Scientist: The target is an AlpA family phage regulatory protein from Alphaproteobacteria: MKDVIRFVSKKGLKEFVPYSPQHIDRLEKAGRFPKRVKLGPGRVAWVLSEIEDWIQGIVAKRDAKTAS

The starting antibody Fv, numbered sequentially along each chain, is: VH: QVQLVQSGAEVKKPGSSVKVSCKASGYTFTSNIYSWVRQAPGQGLEYLGYIDPYDGDTNYNEKFKGRVTITADKSTSTAYMELSSLRSEDTAVYYCARTLNYYSYGQGLAVWGQGTMVTVSS VL: DVVMTQSPLSLPVTLGQPASISCRSSQSGLSYNGNYLVNWFQQRPGQSPRRLIYKASKRASGVPDRFSGSGSGTDFTLKISRVEAEDVGVYYCMQNRYALYTFGQGTKLEIK

The two are predicted to dock like this:
């Protein structure tokens, strides 16, 4: 199967980004982090590919051009 | 509905400056990165640089680094590009563009302004 | 800097026939986590650029399915399965792996 959508729980985010849950909440409210998805009452997650895209954007800015 | 509306056409003399505005609507301004691209008549697209309005981070194409300044005004949701010491070869259409949202950086320049013609002539 | 080189620079096509535009990067490494960070844009006469393809192969919203993108490594291709009159314009590739983006020179598509 190709392009399977995967979800990441709030606790699982620590495996991808080294931020506290409170910091993630602040970034999301500021429009600077992928929006959570409601899976049901009291259950939230994030789309993994969106987390990866967010990380890629940070790396692209660090590496504004090749071999700098 | 997200739109980028640019300021109107300008005619400038060599040696002067121009400041083009790009007003964003329908979205959180600080959640995106705003890029400037120009196109001389009959020529291709040329990237000038970007600003991240969230923290003010900028970076410029080295070709323009001494003459281009990109700024943002959060209170009006407007990005600006100023080009100084204008020459006739700076005659071009200037576009602003941005990602669809903050985590779509890998999706490139999804939204484009209508362009602003800047003519530099004596 | 990453140089993106398009070919051909001028592409006359018979209406209803396929068209193919190549874009080659000067460097490998335009991928990140399995996605090649290359965009394709269409610019119709007198208009702003319009994004057609992102991540080398993904169609942007509202783009007809006759447009497709492919490629890996340093070689990327935009294809139009059957050219229509409204497809006249200039097509650009762009890398966005590095934040100071770079465009190809453009390919002018004309109906002959």
């Amino acid at each position: 199967m190709k392009d399977v959508i995967r979800f990441v729980s709030k606790k699982g985010l620590k495996e991808f980004v080294p931020y506290s849950p409170q910091h993630i909440d602040r970034l999301e409210k500021a429009g600077r982090f992928p929006k959570r998805v409601k899976l049901g009452p009291g259950r939230v997650a994030w789309v993994l590919s969106e987390i990866e895209d967010w990380i890629q954007g940070i790396v692209a800015k660090r590496d504004a051009k090749t071999a700098s | 509905q997200v739109q980028l509306v640019q300021s109107g056409a300008e005619v400038k003399k060599p040696g002067s400056s121009v400041k083009v505005s790009c007003k964003a609507s329908g979205y959180t301004f600080t959640s995106n990165i705003y890029s400037w691209v120009r196109q001389a008549p009959g020529q291709g697209l040329e990237y000038l640089g970007y600003i991240d309005p969230y923290d003010g981070d900028t970076n410029y194409n080295e070709k323009f680094k001494g003459r281009v300044t990109i700024t943002a005004d959060k209170s009006t949701s407007t990005a600006y590009m100023e080009l100084s010491s204008l020459r006739s070869e700076d005659t071009a259409v200037y576009y602003c563009a941005r990602t669809l949202n903050y985590y779509s950086y890998g999706q490139g320049l999804a939204v484009w302004g209508q362009g602003t013609m800047v003519t530099v002539s004596s | 800097d990453v140089v993106m080189t398009q070919s051909p620079l001028s592409l006359p096509v018979t209406l209803g026939q396929p068209a193919s535009i190549s874009c080659r990067s000067s460097q490998s490494g335009l991928s990140y986590n399995g996605n090649y960070l290359v965009n394709w844009f269409q610019q119709r006469p007198g208009q702003s650029p319009r994004r057609l393809i992102y991540k080398a192969s993904k169609r942007a919203s509202g783009v007809p399915d006759r447009f497709s993108g492919s490629g890996s490594g340093t070689d990327f291709t935009l294809k139009i399965s059957r050219v229509e009159a409204e497809d006249v314009g200039v097509y650009y590739c762009m890398q966005n792996r590095y934040a100071l983006y770079t465009f190809g020179q453009g390919t002018k598509l004309e109906i002959k």

Colleague: All structures and binding changes here are computed predictions, not observations.

Scientist: Light K58, in CDR-L2, only grazes target D3. Does K58R make the antibody bind better?

Colleague: No, predicted binding stays about the same. Arginine forms a salt bridge with D3, but the pairing brings no net advantage, so the start remains the working design.

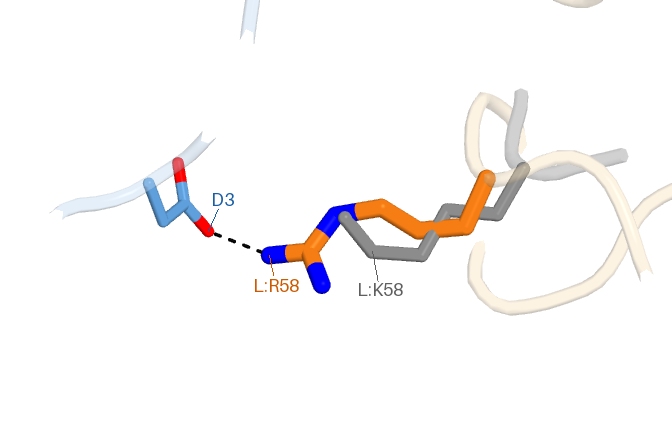
Light K58R beside target D3, with the old side chain gray, the new one orange and the target blue. In every panel, a dashed line is a polar contact in that particular model; the description keeps to bonds found in a majority of the models.

Scientist: Heavy I33, in CDR-H1, rests against target K61. Is it true that I33Y leaves binding unaffected?

Colleague: Yes, essentially, in the prediction. Tyrosine still meets K61. The pose shifts, adding contacts with target A30 while breaking the salt bridges to K61, and these changes may cancel.

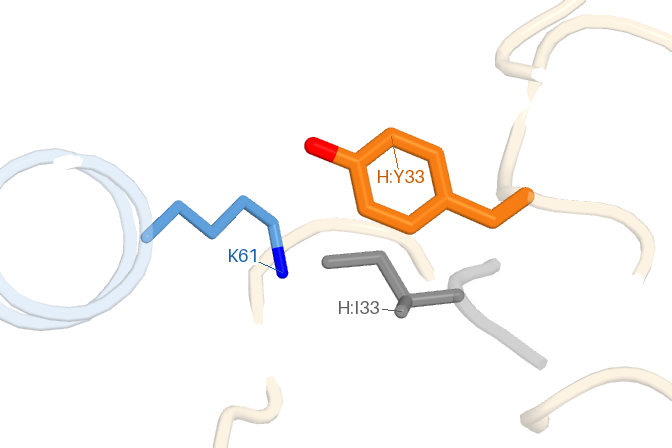
Heavy I33Y beside target K61.

Scientist: Heavy Y103, in CDR-H3, lies against target P34, E50 and W54. Does the Y103R mutant outperform the working design?

Colleague: No, it is predicted to underperform. Arginine finds no stable partner, probably because a long, charged side chain suits this largely nonpolar patch poorly.

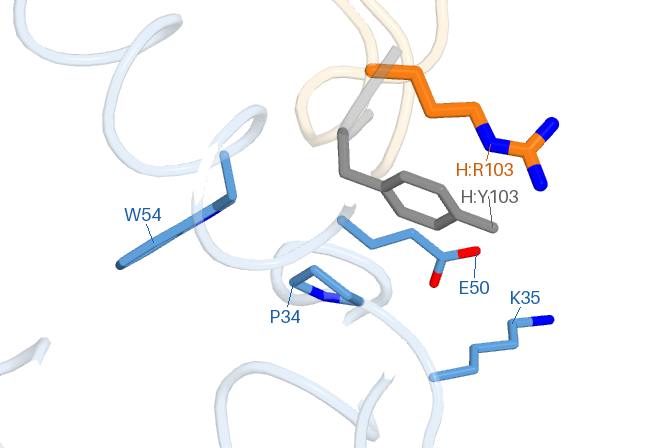
Heavy Y103R with target P34, K35, E50 and W54.

Scientist: The backbone of heavy G106, in CDR-H3, hydrogen-bonds to target Q56, which light N96, in CDR-L3, just brushes. Is heavy G106V/light N96T worse at binding?

Colleague: No, it is predicted to be better, and it becomes the working design. Valine packs against target D53 and Q56, while threonine grazes target A60. Added packing where glycine has no side chain is a plausible reason, though neither edit can be credited alone.

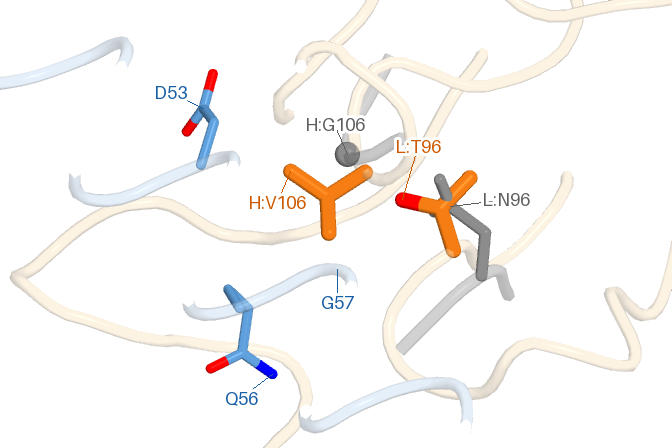
Heavy G106V/light N96T with target D53, Q56 and G57.

Scientist: Heavy D52, in CDR-H2, forms salt bridges with target R32 and K61. Does D52Y improve binding?

Colleague: No, predicted binding is far worse. Tyrosine hydrogen-bonds to R32, but both bridges vanish, as does the backbone hydrogen bond from heavy T30 to R32. These basic residues seem to need a negative charge between them.

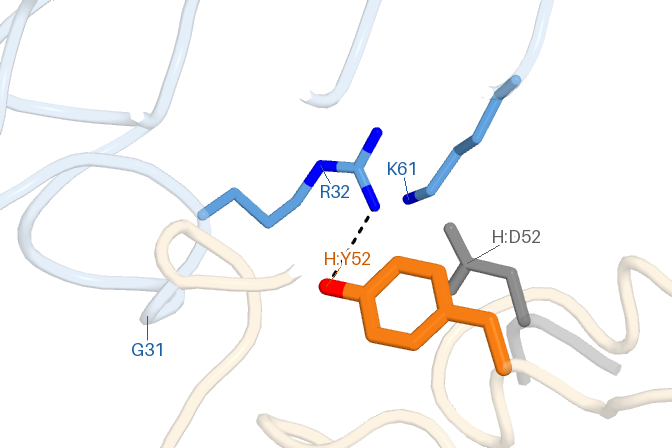
Heavy D52Y with target G31, R32 and K61.

Scientist: Heavy D57, in CDR-H2, pairs with target K65, and heavy Q107, in CDR-H3, hydrogen-bonds to target D53. Would D57E/Q107K leave binding unchanged?

Colleague: No, it is expected to drop sharply. Glutamate bridges target K61 and K65, but lysine hardly reaches D53. The pose shifts, and heavy Y103 leaves target F33 and P34. That rearrangement may be the cost, although this pair alone cannot show which edit causes it.

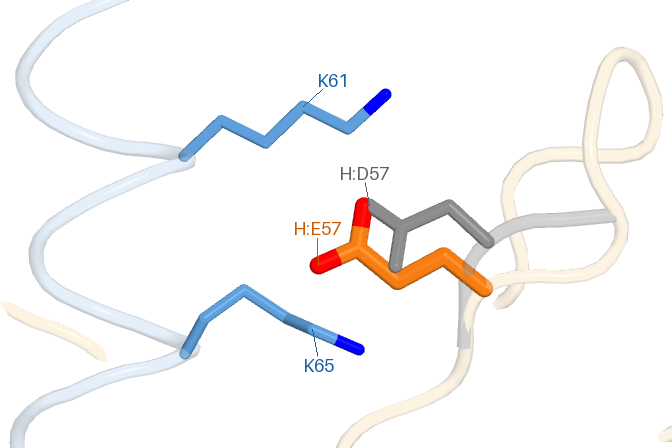
Heavy D57E with target K61 and K65.

Scientist: Heavy T99, in CDR-H3, has no lasting contact with the target. Does T99P outperform the working design?

Colleague: Yes, it does in the predictions, and it is carried forward. Proline makes no stable contact either, so contacts don't explain the gain. Its ring might restrain the loop in a useful shape.

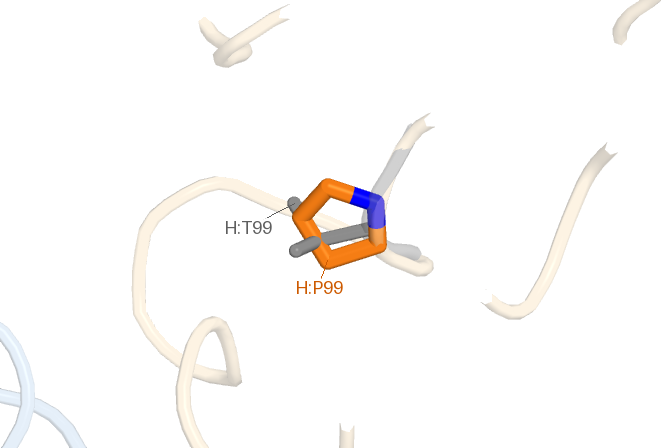
Heavy T99P, with no target residue near enough to draw.

Scientist: Light Y32, in CDR-L1, touches target E52 and Q56 and hydrogen-bonds to the E52 backbone. Light Y98, in CDR-L3, touches target D63. Is Y32D/Y98M a worse binder?

Colleague: No, it is computed to be equivalent. Aspartate makes a backbone hydrogen bond with Q56, and methionine keeps the D63 contact. Light S31 and N33 settle against Q56 and E52, respectively, perhaps covering for the missing ring.

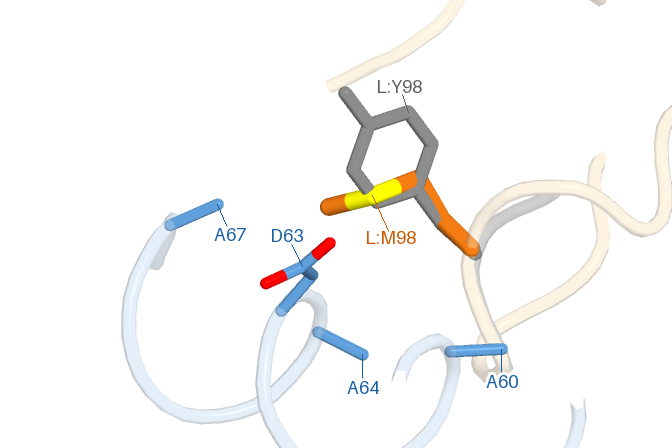
Light Y98M with target A60, D63, A64 and A67.

Scientist: Heavy Y50, in CDR-H2, leans on target K61, and heavy Y103 now covers target F33, P34 and W54. Does Y50D/Y103S bind better?

Colleague: No, modelled binding is about the same. Aspartate has no steady partner, but serine retains P34 and W54 and adds a backbone-to-backbone hydrogen bond with W54. A small residue apparently fits where arginine does not, at least in this combination.

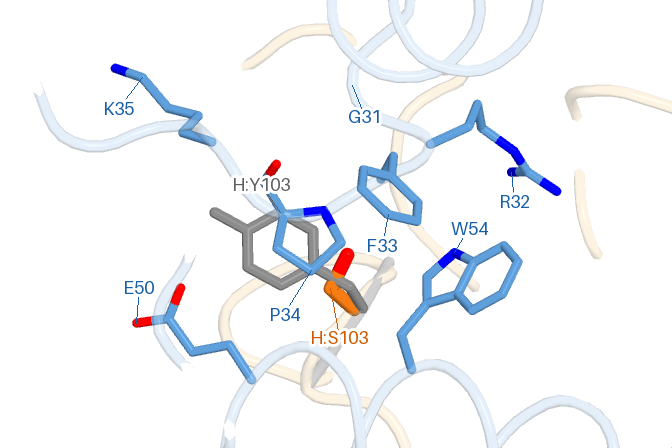
Heavy Y103S with target residues including F33, P34 and W54.

Scientist: Heavy D57 still pairs with target K65. Is binding unaffected by D57E alone?

Colleague: Yes, predicted binding is essentially unaffected. The longer side chain bridges both target K61 and K65, with no net benefit. This suggests that the earlier large loss comes from heavy Q107K or from the combination.

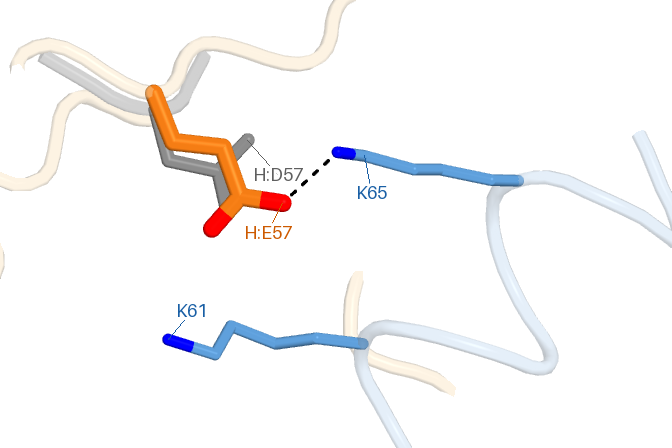
Heavy D57E beside target K61 and K65.

Scientist: Heavy V106 sits against target D53 and Q56. Does V106I beat the working design?

Colleague: No, they are predicted to perform alike. Isoleucine touches the same residues, so valine probably already supplies the useful packing, and it stays.

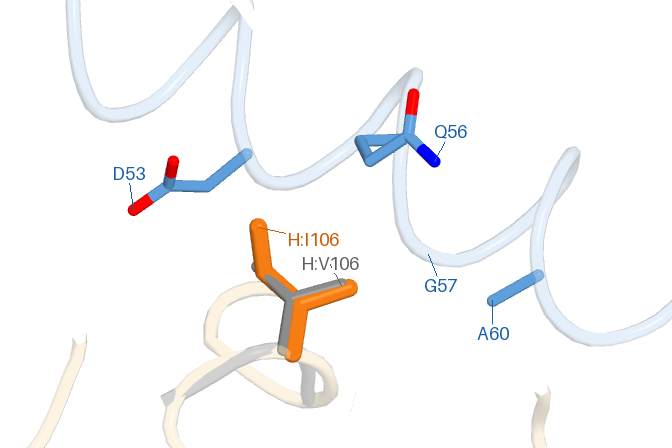
Heavy V106I with target D53, Q56, G57 and A60.

Scientist: Heavy Y102, in CDR-H3, contacts target R32 and W54 and hydrogen-bonds to target K61. Light S57, in CDR-L2, has no stable contact. Is heavy Y102R/light S57G worse?

Colleague: Yes, predicted binding is worse. Glycine also lacks a partner, while arginine still touches R32 but brings positive charge close to it and K61. Repulsion is a likely cause, though the edits aren't separated.

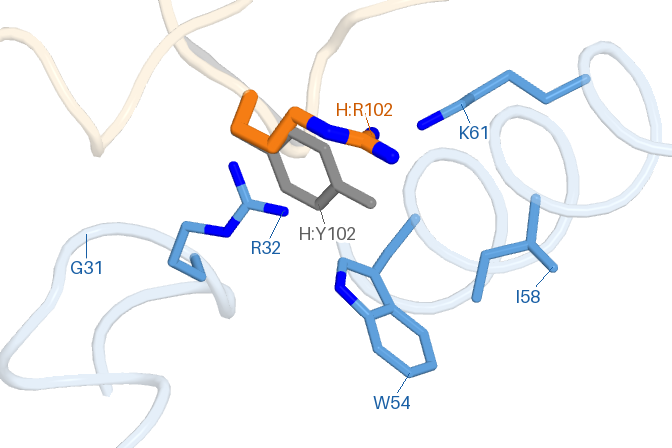
Heavy Y102R with target residues including R32, W54 and K61.

Scientist: Light Y32 has its ring against target E52 and Q56, plus that hydrogen bond to the E52 backbone. Does Y32F strengthen binding?

Colleague: No, computed binding stays about level. Phenylalanine preserves the packing without the hydrogen bond, suggesting that the hydroxyl contributes little.

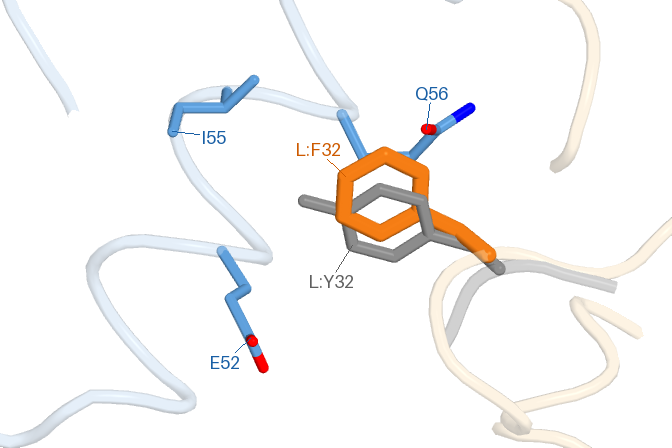
Light Y32F with target E52, I55 and Q56.

Scientist: Light L37, in CDR-L1, touches target Q56. Is it true that L37I makes no difference?

Colleague: Yes, essentially none is predicted. Isoleucine also meets Q56, and the two similarly sized nonpolar residues seem interchangeable here.

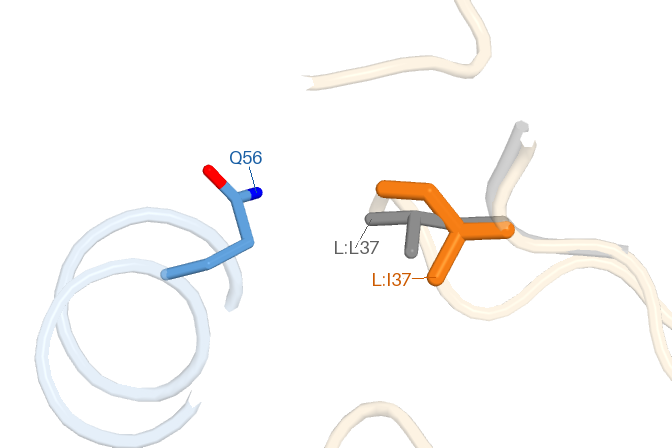
Light L37I beside target Q56.

Scientist: Heavy Y105, in CDR-H3, lies against G57 and K61 on the target's helix. Does Y105A outperform the working design?

Colleague: Yes, it is predicted to bind better, and the edit is kept. Alanine has no steady contact itself, but heavy D57 gains a salt bridge to K61, heavy Y103 reaches target G31, and light A99 meets target A60, although heavy I33 loses K61. Removing the bulky ring may let the surrounding loops seat better.

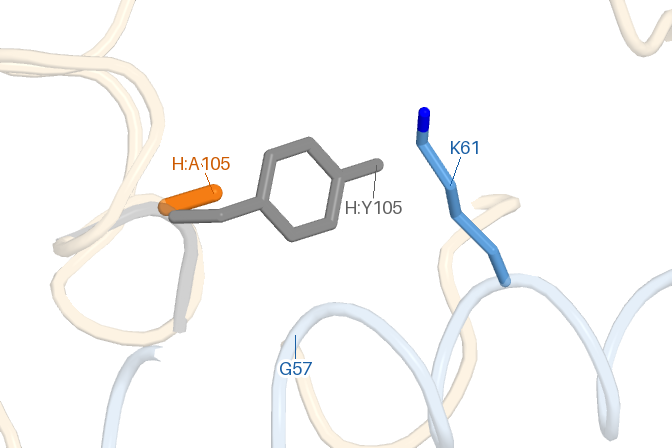
Heavy Y105A with target G57 and K61.

Scientist: Heavy S31, in CDR-H1, touches target G31, and heavy Y102 rests on target R32 and W54. Is S31F/Y102R worse than the working design?

Colleague: Yes, its modelled binding is worse. Phenylalanine covers target A30 and G31, but arginine gives up the tyrosine's packing and sits near the positive R32. Both mutants containing Y102R lose ground, which points toward repulsion without isolating that edit.

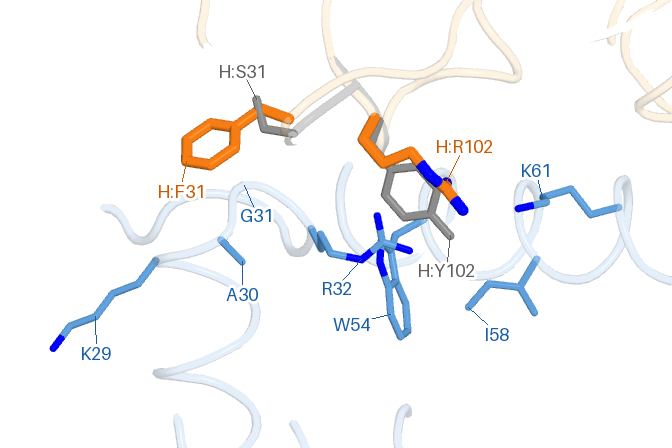
Heavy S31F/Y102R with target residues including A30, G31, R32 and W54.

Scientist: Heavy V106 still packs against target D53 and Q56. Does V106K improve binding?

Colleague: No, it is predicted to bind far worse. Lysine makes no lasting contact despite the nearby acid, and heavy Q107 loses its hydrogen bond to D53, though the heavy A105 backbone gains one. The site seems to favor compact nonpolar packing over a long, charged side chain.

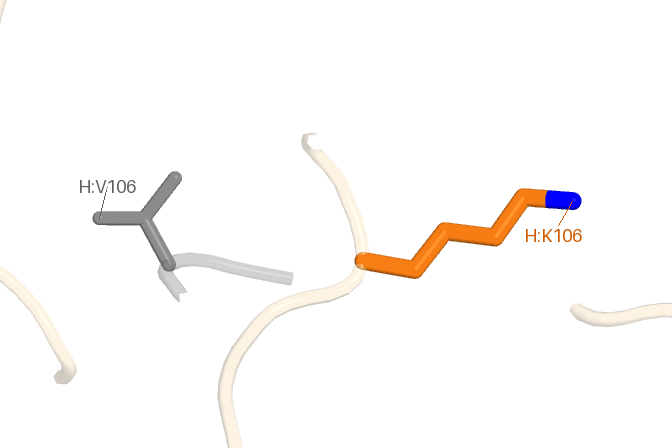
Heavy V106K, with the old binder overlaid on the new pose and no target residue near enough to draw.

Scientist: Which design ranks best overall?

Colleague: The one carrying heavy T99P/Y105A/G106V and light N96T. It is predicted to bind far better than the start, with a confidently modelled interface: VH: QVQLVQSGAEVKKPGSSVKVSCKASGYTFTSNIYSWVRQAPGQGLEYLGYIDPYDGDTNYNEKFKGRVTITADKSTSTAYMELSSLRSEDTAVYYCARPLNYYSAVQGLAVWGQGTMVTVSS VL: DVVMTQSPLSLPVTLGQPASISCRSSQSGLSYNGNYLVNWFQQRPGQSPRRLIYKASKRASGVPDRFSGSGSGTDFTLKISRVEAEDVGVYYCMQTRYALYTFGQGTKLEIK

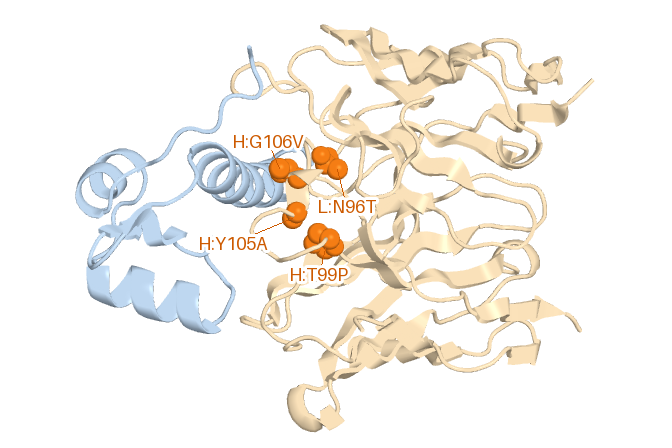
The final complex, with the target pale blue, the binder pale orange and side chains that differ from the start as orange spheres.

Scientist: What does this target want from a binder?

Colleague: The predictions favor aspartate at heavy 52, between target R32 and K61, and tyrosine at heavy 102, against target R32 and W54. At target D53 and Q56, they favor valine or isoleucine at heavy 106, with threonine at light 96 and a hydrogen-bonding glutamine at heavy 107. Proline at heavy 99 and alanine at heavy 105 help without steady contacts, perhaps through loop shape and fit.

Heavy 103 covers target P34 and W54 as tyrosine, or as serine alongside heavy Y50D. Heavy 57 accepts either acid, and the light chain tolerates conservative edits at 32, 37 and 58. The things to avoid are losing the heavy 52 acid and placing positive charge at heavy 103 or 106, and probably at heavy 102 or 107 too.